# Reading a nanobody interface on a TIM barrel domain

How does a binder fit a surface where charges and nonpolar groups sit side by side? Burying a charge costs favorable interactions with water, while burying a nonpolar group pays only if the shapes match. A nanobody faces this problem on a patch of helices and loops in a bacterial xylose isomerase-like TIM barrel domain-containing protein.

Target sequence: MRSTRELCAYAKEKGDMPICCEVFDYDIDKKALIGPAHLAARYAKTIREEFDNFGLMVDLSHIPMIHETIEESILPVKEYIIHAHMGNTVIKSPECEAYGDNHPRFGFPNSENDVPELARYLRLLLTIGFLNEKTRPIVSFEVKPWKDEWPEAVIANAKRTLNLAWELV

Starting nanobody: EVQLVESGGGVVQPGGSLRLSCVASRITESIEVMAWYRQTPGNQRDWLATIDDDYPDFYADSVKGRFTVSRDNAKNTVYLQMNSLRPEDTALYYCRDKERDYWGQGTLVTVSS

Predicted starting complex, target first:
Amino acid sequence: MRSTRELCAYAKEKGDMPICCEVFDYDIDKKALIGPAHLAARYAKTIREEFDNFGLMVDLSHIPMIHETIEESILPVKEYIIHAHMGNTVIKSPECEAYGDNHPRFGFPNSENDVPELARYLRLLLTIGFLNEKTRPIVSFEVKPWKDEWPEAVIANAKRTLNLAWELV
Amino acid sequence: EVQLVESGGGVVQPGGSLRLSCVASRITESIEVMAWYRQTPGNQRDWLATIDDDYPDFYADSVKGRFTVSRDNAKNTVYLQMNSLRPEDTALYYCRDKERDYWGQGTLVTVSS
């Protein structure tokens, strides 16, 4: 909490820069201070009482690692979202090389996210007003190749997945 | 180990109401964060609502205005009041302790003529 306040104050002095905190898995990688959406909302609310340049990043790949559904993860923090990532994860096969916060391609074997999940995520971000024509927010892929996968094919897969997901929105 | 038992499910006509209960047992501490979900065959569980002692309740858009969560800490019980029920609300309803990641076995709600 104190460090975040110091960063927000410093960023305002340097040009009113936003400070973004990623909502992250607490169980699998144990890297984040905040994981479940209700805790992320509490944290963000407390900071926003003092600083208007603080926000949260949500990531489709992290939602399964938090053990939440998409709506469960997004709705409590909807007022605080300033950045969003699109990606995938494996959480049911610990022996998998891409297990955890390792960002396999959409549709990776035994993984959590493909076209339906991305569509549900995008529709929700649109419904809550994060995605809109006025602000044109940044939404980024976070995927990488595994084993013998070609980087160009992983990128092509991500683009195809996005196009198909938008058809379902 | 915490045990959660849902009850209050049953058959109801469209437009009707039901109140589901989730009783927590085998605990010495209150459960601060509880959530309700539902599931139809062949589908993933859908989140419905979260109740947190320190925060306002949160609802999925599909049930907001029709469903209400509440709790009775003296009984270690969380409730889901379901009003204006529709056939698409037919599902197996679960409660979950989000702090310890325990699930109940579910209670069936059927909305049909």
């Amino acid at each position: 909490m104190r460090s975040t306040r110091e960063l927000c104050a410093y960023a305002k002095e340097k040009g009113d820069m936003p400070i973004c905190c990623e909502v992250f898995d607490y169980d699998i990688d144990k890297k984040a201070l905040i994981g479940p959406a209700h805790l992320a909302a509490r944290y963000a609310k407390t900071i926003r009482e003092e600083f208007d340049n603080f926000g949260l990043m949500v990531d489709l790949s992290h939602i399964p690692m938090i053990h939440e559904t998409i709506e469960e993860s997004i709705l409590p923090v909807k007022e605080y979202i300033i950045h969003a990532h699109m990606g995938n994860t494996v959480i049911k096969s610990p022996e998998c090389e891409a297990y955890g916060d390792n960002h396999p391609r959409f549709g990776f074997p035994n993984s959590e996210n493909d076209v339906p999940e991305l569509a549900r995520y995008l529709r929700l971000l649109l419904t809550i007003g994060f995605l809109n024509e006025k602000t044109r927010p940044i939404v980024s892929f976070e995927v990488k190749p595994w084993k013998d996968e070609w980087p160009e094919a992983v990128i092509a897969n991500a683009k195809r997945t996005l196009n198909l997901a938008w058809e379902l929105v | 180990e915490v045990q959660l038992v849902e009850s209050g499910g049953g058959v109801v006509q469209p437009g009707g109401s039901l109140r589901l209960s989730c009783v927590a047992s085998r605990i010495t501490e209150s459960i601060e964060v509880m959530a309700w979900y539902r599931q139809t065959p062949g589908n993933q569980r859908d989140w419905l609502a979260t109740i947190d002692d320190d925060y306002p309740d949160f609802y999925a858009d599909s049930v907001k205005g029709r469903f209400t969560v509440s709790r009775d800490n003296a009984k270690n019980t969380v409730y889901l009041q379901m009003n204006s029920l529709r056939p698409e609300d037919t599902a197996l309803y679960y409660c979950r302790d989000k702090e310890r990641d325990y699930w109940g076995q579910g209670t069936l709600v059927t909305v049909s003529s």

All structures and outcomes here are computed, and none has been checked by experiment. Numbering runs sequentially along each chain and follows no antibody scheme.

At the start, the nanobody's framework residue Trp47 lies against target Thr69, Glu71, Glu72 and Leu75, and its Tyr37 hydrogen-bonds to Glu72. The binding loops, CDR1 to CDR3, supply most other contacts. Each round mutates the best design so far and is compared with it.

## Across the binding loops

Round 1. What does D54G/R96S, in CDR2 and CDR3, do to the starting design?

Prediction: It comes out behind. Binder Asp54 forms a salt bridge with target Arg42, while binder Arg96 pairs with Glu72 and both packs against His67 and hydrogen-bonds to its backbone. Glycine and serine lack the charge and reach for this, and the variant has no reliable placement. Neither mutation can be blamed separately.

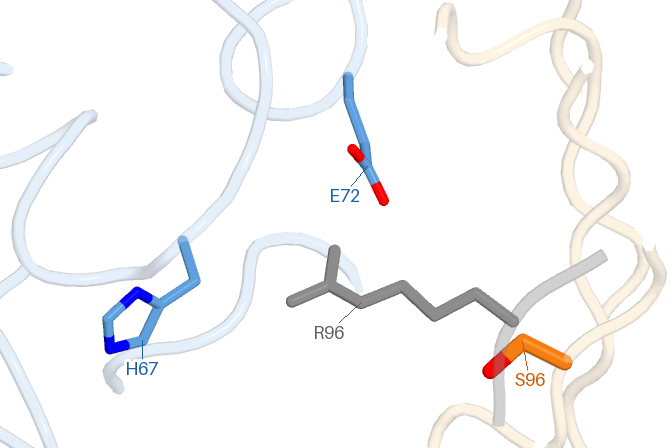
R96S beside target His67 and Glu72, with the old side chain gray, the new one orange and target residues blue. Dashes in these pictures mark polar contacts in a single prediction; a bond that most other predictions lack is treated as absent in the text.

Round 2. How does A35P/F58I, in CDR1 and CDR2, compare?

Prediction: The pair is inferior by the score. Binder Ala35 only grazes target Glu72, and Phe58 rests on target Pro76. Proline may strain the backbone, or isoleucine may be a poor substitute for a flat ring, but the uncertain pose leaves the cause open.

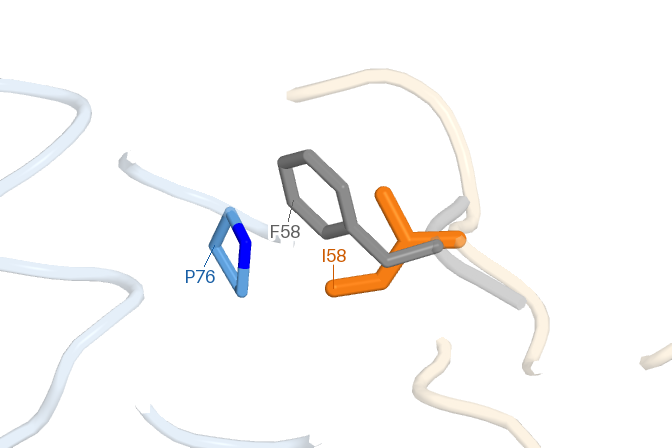
F58I near target Pro76.

Round 3. What happens with D52H/R96S?

Prediction: Affinity is expected to fall sharply. The binder gives up Asp52, a salt-bridge partner of target Arg42, along with the arginine that reaches His67 and Glu72. No dependable pose emerges. R96S also appears in round 1, but its own effect is not isolated in either.

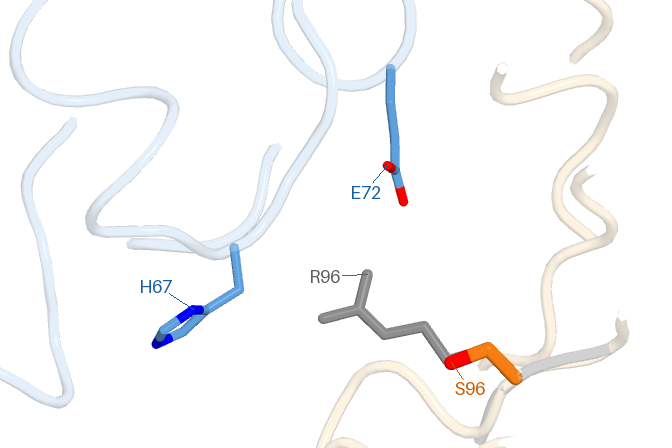
R96S near target His67 and Glu72, with the variant overlaid on the earlier design's pose.

## Around target His38 and Arg42

Round 4. What is the effect of D52I alone, in CDR2?

Prediction: It comes out ahead and is carried forward. The salt bridge to target Arg42 gives way to packing between binder Ile52 and target His38. An exposed ion pair competes with water, so covering the histidine ring with a nonpolar side chain may be worth more.

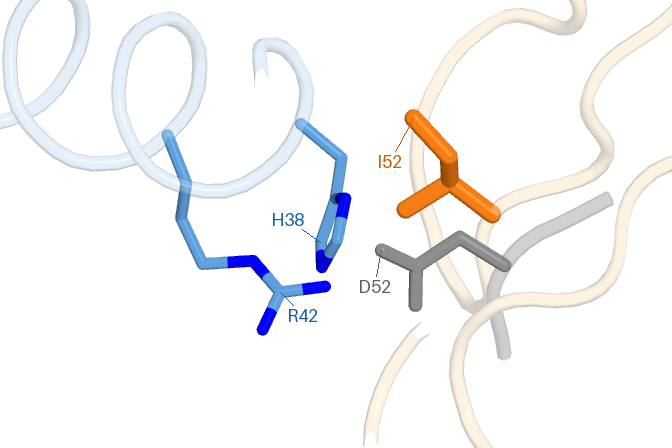
D52I with target His38 and Arg42.

Round 5. With Ile52 in place, how does the neighboring D53I fare?

Prediction: It is far inferior by the score. Binder Asp53 makes only glancing contact with target Arg42, yet the isoleucine variant cannot be placed with confidence. So faint a contact does not explain so large a drop.

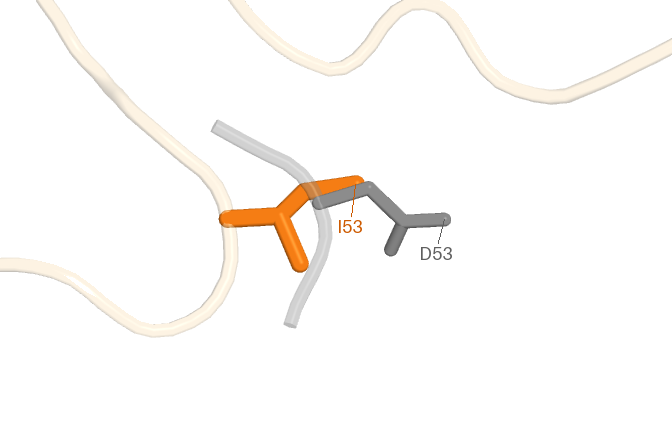
D53I, with no target residue close enough to be drawn.

Round 6. What follows from F58L/K98L, in CDR2 and CDR3?

Prediction: The variant falls well behind, with no trustworthy pose. Binder Phe58 covers target Pro76, while Lys98 lies along His38 and forms salt bridges with Glu68 and Glu72. Leucine offers neither a ring nor a positive charge, so either replacement could contribute.

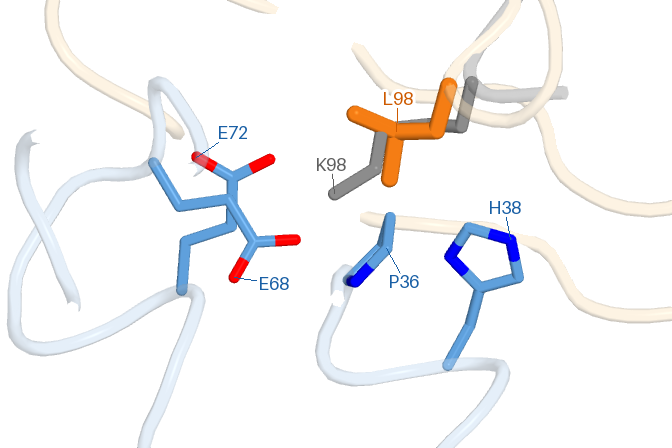
K98L near target Pro36, His38, Glu68 and Glu72, with the variant superimposed on the earlier design's pose.

Round 7. How does V33Q, in CDR1, affect the design?

Prediction: It is expected to reduce affinity greatly. Binder Val33 sits against target His38, and with glutamine the binding arrangement becomes uncertain. A longer, polar side chain may be hard to accommodate so close to that ring.

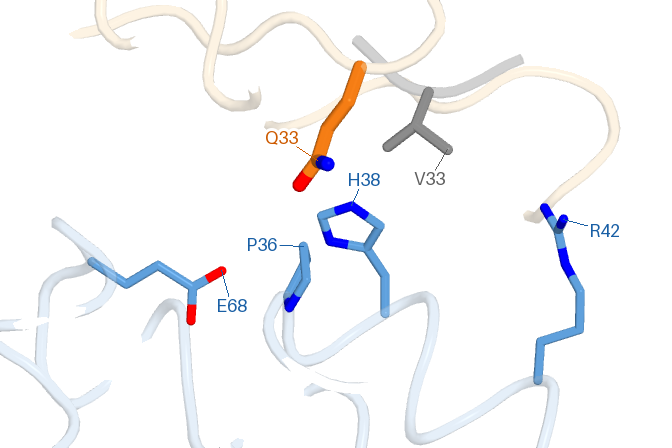
V33Q with target Pro36, His38, Arg42 and Glu68.

Round 8. Where does D53A/R96N land?

Prediction: It lands far behind. Binder Asp53 just brushes target Arg42, while Arg96 bonds to the His67 backbone and pairs with Glu72. Short, neutral asparagine is unlikely to do both jobs, but no convincing pose is found, and round 5 shows that changing position 53 alone can be costly.

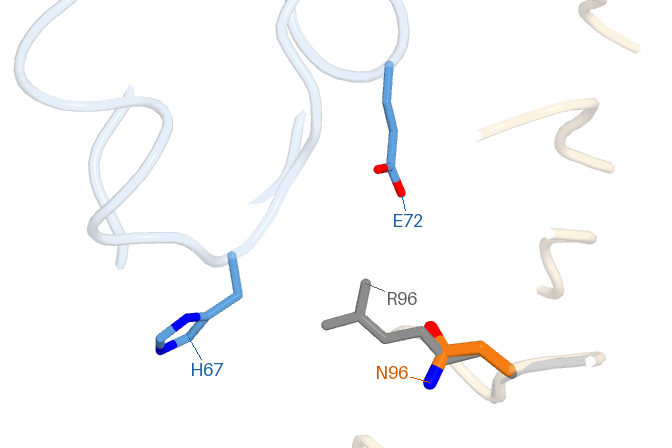
R96N near target His67 and Glu72, with the variant set onto the earlier design's pose.

Round 9. What does D53I/Y55F do within CDR2?

Prediction: It is expected to enhance affinity greatly, and both mutations are kept. Binder Tyr55 contacts target Lys45, whereas Phe55 spreads across Ala41, Arg42 and Lys45. Losing the hydroxyl plausibly lets the ring settle on alanine and the hydrocarbon stems of the charged residues. Ile53, like the aspartate, hardly meets Arg42.

Elsewhere, backbone hydrogen bonds appear from binder Asp54 to target Lys45 and from binder Asp61 to target Glu71. Binder Lys64 no longer sits near the like-charged target Lys78, and binder Arg96 loses its bonds to His67 and Glu72. Since this variant differs from round 5 only by Y55F, phenylalanine makes the difference when Ile53 is present.

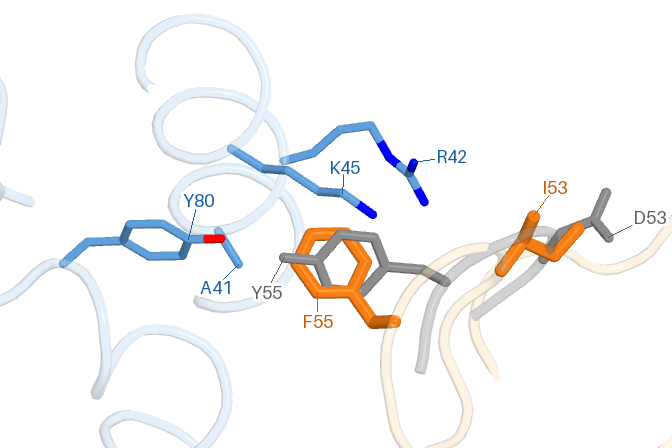
Y55F and D53I with target Ala41, Arg42, Lys45 and Tyr80.

Round 10. What comes of V33A/I53R, in CDR1 and CDR2?

Prediction: The pair is superior by the score and becomes the best design so far. Binder Ala33 keeps the packing on target His38. Arg53 makes a backbone hydrogen bond with target Arg42, despite bringing like charges together. Binder Arg96 regains its bond to the His67 backbone and Glu99 gains one to His38, while Asp61 lets go of Glu71. The gain cannot be assigned to either mutation alone.

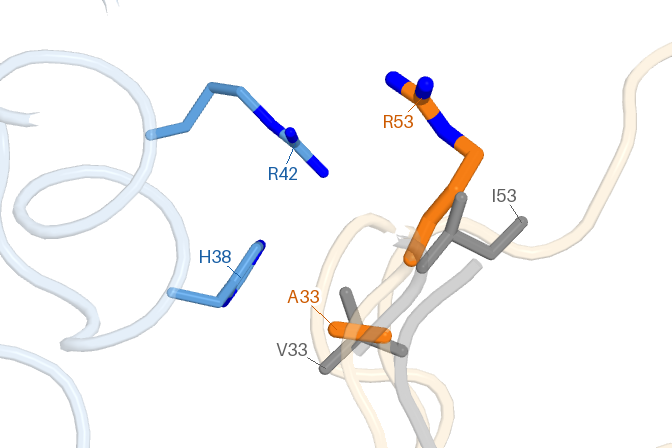
V33A and I53R with target His38 and Arg42.

## CDR3 and the aromatic positions of CDR2

Round 11. What does K98Q do in CDR3?

Prediction: A large reduction in affinity is expected, and the pose becomes unreliable. Glutamine can hydrogen-bond but cannot reproduce the salt bridges from binder Lys98 to target Glu68 and Glu72. This single mutation suggests that the positive charge matters, perhaps along with lysine's packing on His38.

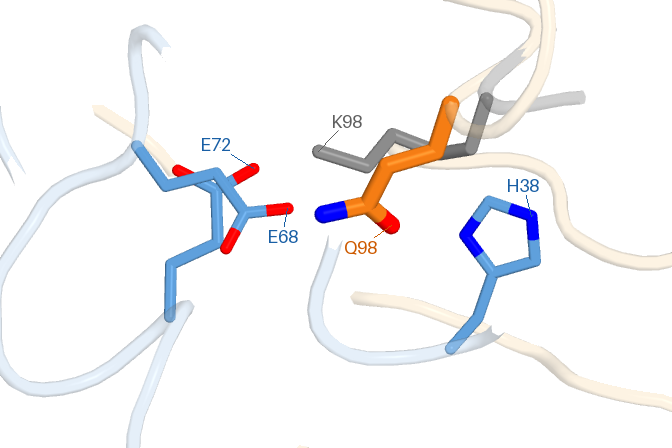
K98Q near target His38, Glu68 and Glu72, with the variant overlaid on the earlier design's pose.

Round 12. How does F58Y compare?

Prediction: It comes out about level, so the binder retains Phe58. Either ring rests on target Leu75 and Pro76. The added hydroxyl appears to be tolerated without contributing anything useful.

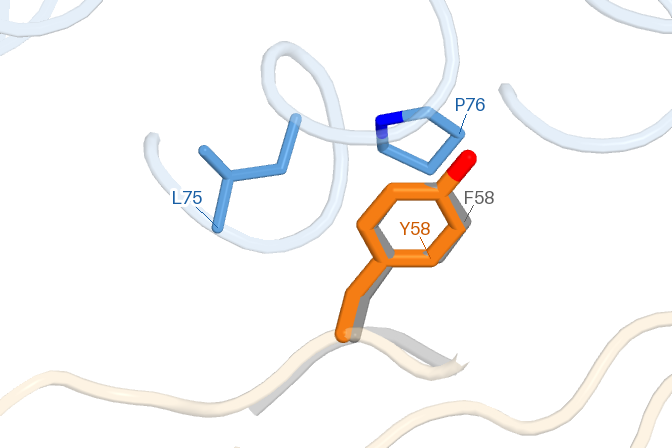
F58Y with target Leu75 and Pro76.

Round 13. What is the result of F55G?

Prediction: The variant is inferior by the score. Binder Phe55 covers target Ala41, Arg42 and Lys45, while glycine makes no lasting contact. Binder Ile52 also leaves target Pro76, and the Asp54 backbone bond to Lys45 disappears. New packing of binder Phe58 on His38 and relief of the repulsion between Arg53 and target Arg42 apparently do not compensate.

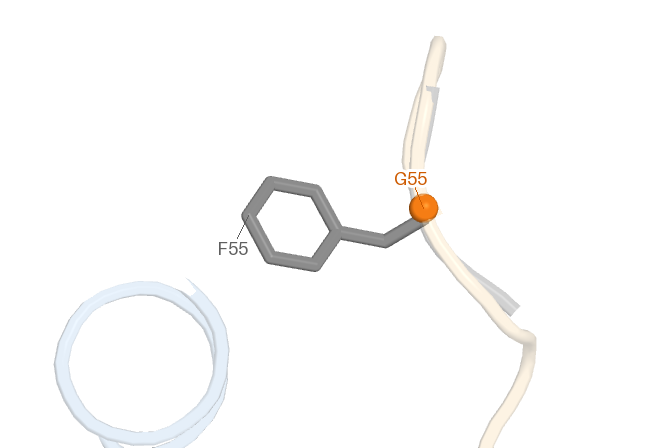
F55G, with the old binder laid onto the new pose and no target residue near enough to be drawn.

Round 14. And what about F55I?

Prediction: It comes out far behind, without a credible pose. Isoleucine is nonpolar, but its branched shape may fit poorly where the binder's flat ring lies across target Ala41, Arg42 and Lys45. The contacts do not show why it does worse than glycine.

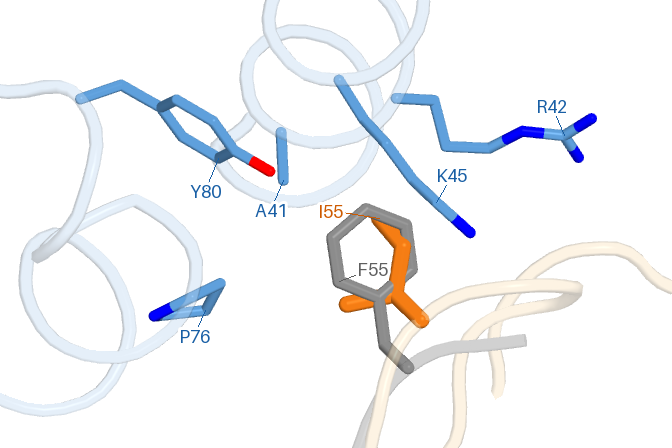
F55I with target Ala41, Arg42, Lys45, Pro76 and Tyr80.

Round 15. How does E99P, in CDR3, fare?

Prediction: Expected affinity is essentially unchanged, and Glu99 stays. The binder's glutamate hydrogen-bonds to target His38, while proline packs against the same residue. One kind of contact seems able to stand in for the other.

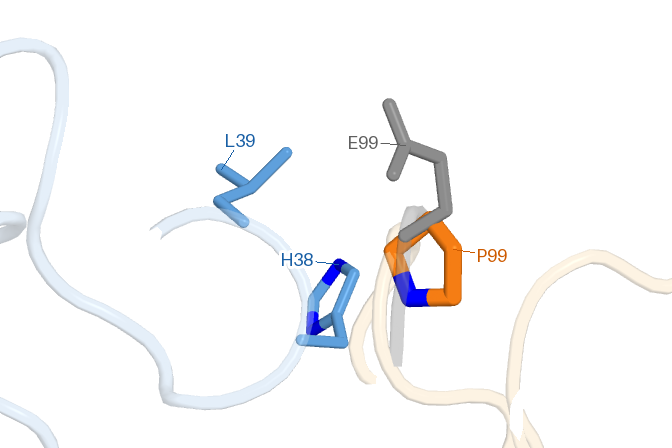
E99P with target His38 and Leu39.

Round 16. What does K98H do?

Prediction: It is markedly inferior by the score. Binder His98 packs on target His38 and Glu68 and hydrogen-bonds to Glu72, but lysine's salt bridges are gone, as is the bond from binder Glu99 to His38. Histidine is mostly uncharged at neutral pH, so this supports the inference from round 11 that these glutamates favor a positive partner.

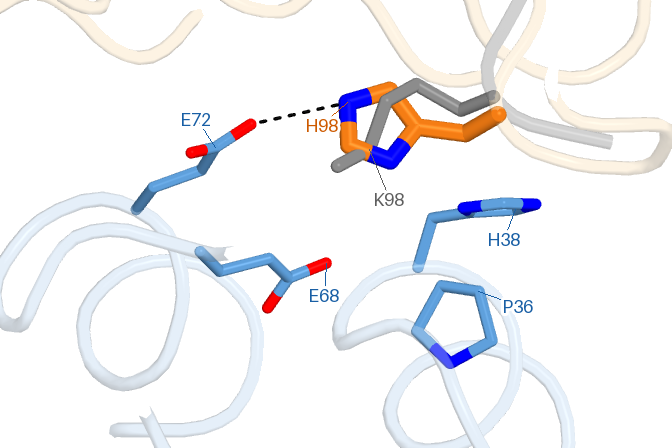
K98H with target Pro36, His38, Glu68 and Glu72.

Round 17. What is the effect of R53N/F58L, both in CDR2?

Prediction: The pair is expected to reduce affinity substantially. Binder Asn53 preserves the backbone bond with target Arg42 and removes the like-charge pairing. Leu58 still touches target Pro76 but no longer reaches Leu75, and binder Ile52 loses Pro76. Thinner nonpolar packing is a plausible cause, although the mutations are not separated.

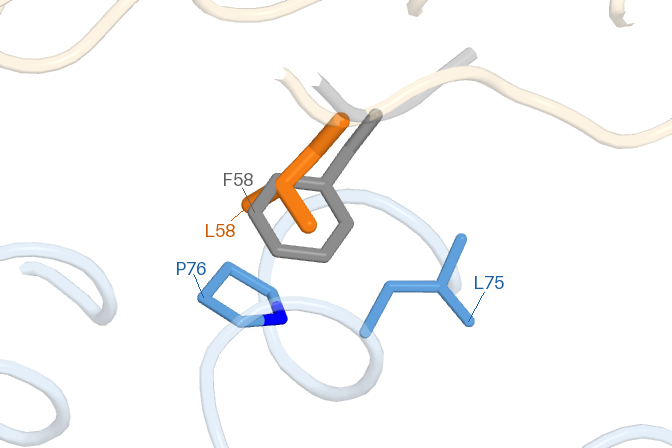
F58L with target Leu75 and Pro76.

## The assembled interface

The best design overall comes from round 10 and carries V33A/D52I/D53R/Y55F. It comes out far ahead of the start in the prediction, with a confidently modelled interface in which binder Glu32 also forms a salt bridge with target Arg42.

Final nanobody: EVQLVESGGGVVQPGGSLRLSCVASRITESIEAMAWYRQTPGNQRDWLATIIRDFPDFYADSVKGRFTVSRDNAKNTVYLQMNSLRPEDTALYYCRDKERDYWGQGTLVTVSS

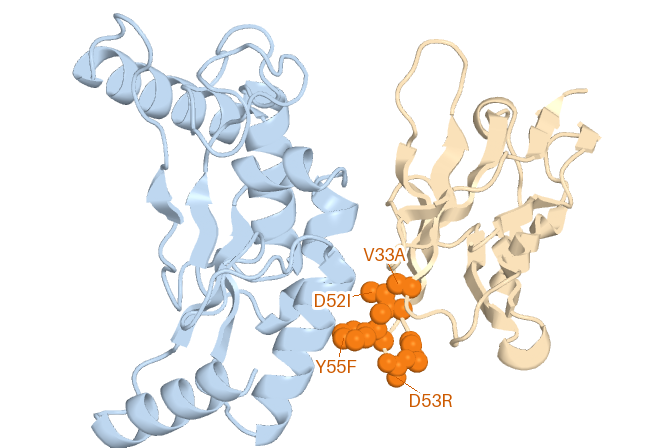
The whole final complex, with the target pale blue, the binder pale orange and side chains that differ from the start as orange spheres.

## What this target wants

The predictions favor a positive charge facing target Glu68 and Glu72, supplied by binder Lys98, and nonpolar cover for the nearby helices. That means phenylalanine at binder position 55 over Ala41, Arg42 and Lys45, phenylalanine or tyrosine at 58 over Leu75 and Pro76, and isoleucine at 52 against His38 and Pro76. A small side chain at 33, alanine or valine, suits His38.

Binder position 53 depends on its context, and 99 accepts glutamate or proline. Framework Tyr37 and Trp47 contact the target around Glu72 but are never varied. Keeping Arg96 is prudent, though it is only mutated alongside other residues and round 9 improves without its bonds.

The computed results argue against neutral replacements for Lys98, glutamine at 33, and glycine or isoleucine at 55. Every variant without a ring at 58 also falls behind, though each carries a second mutation.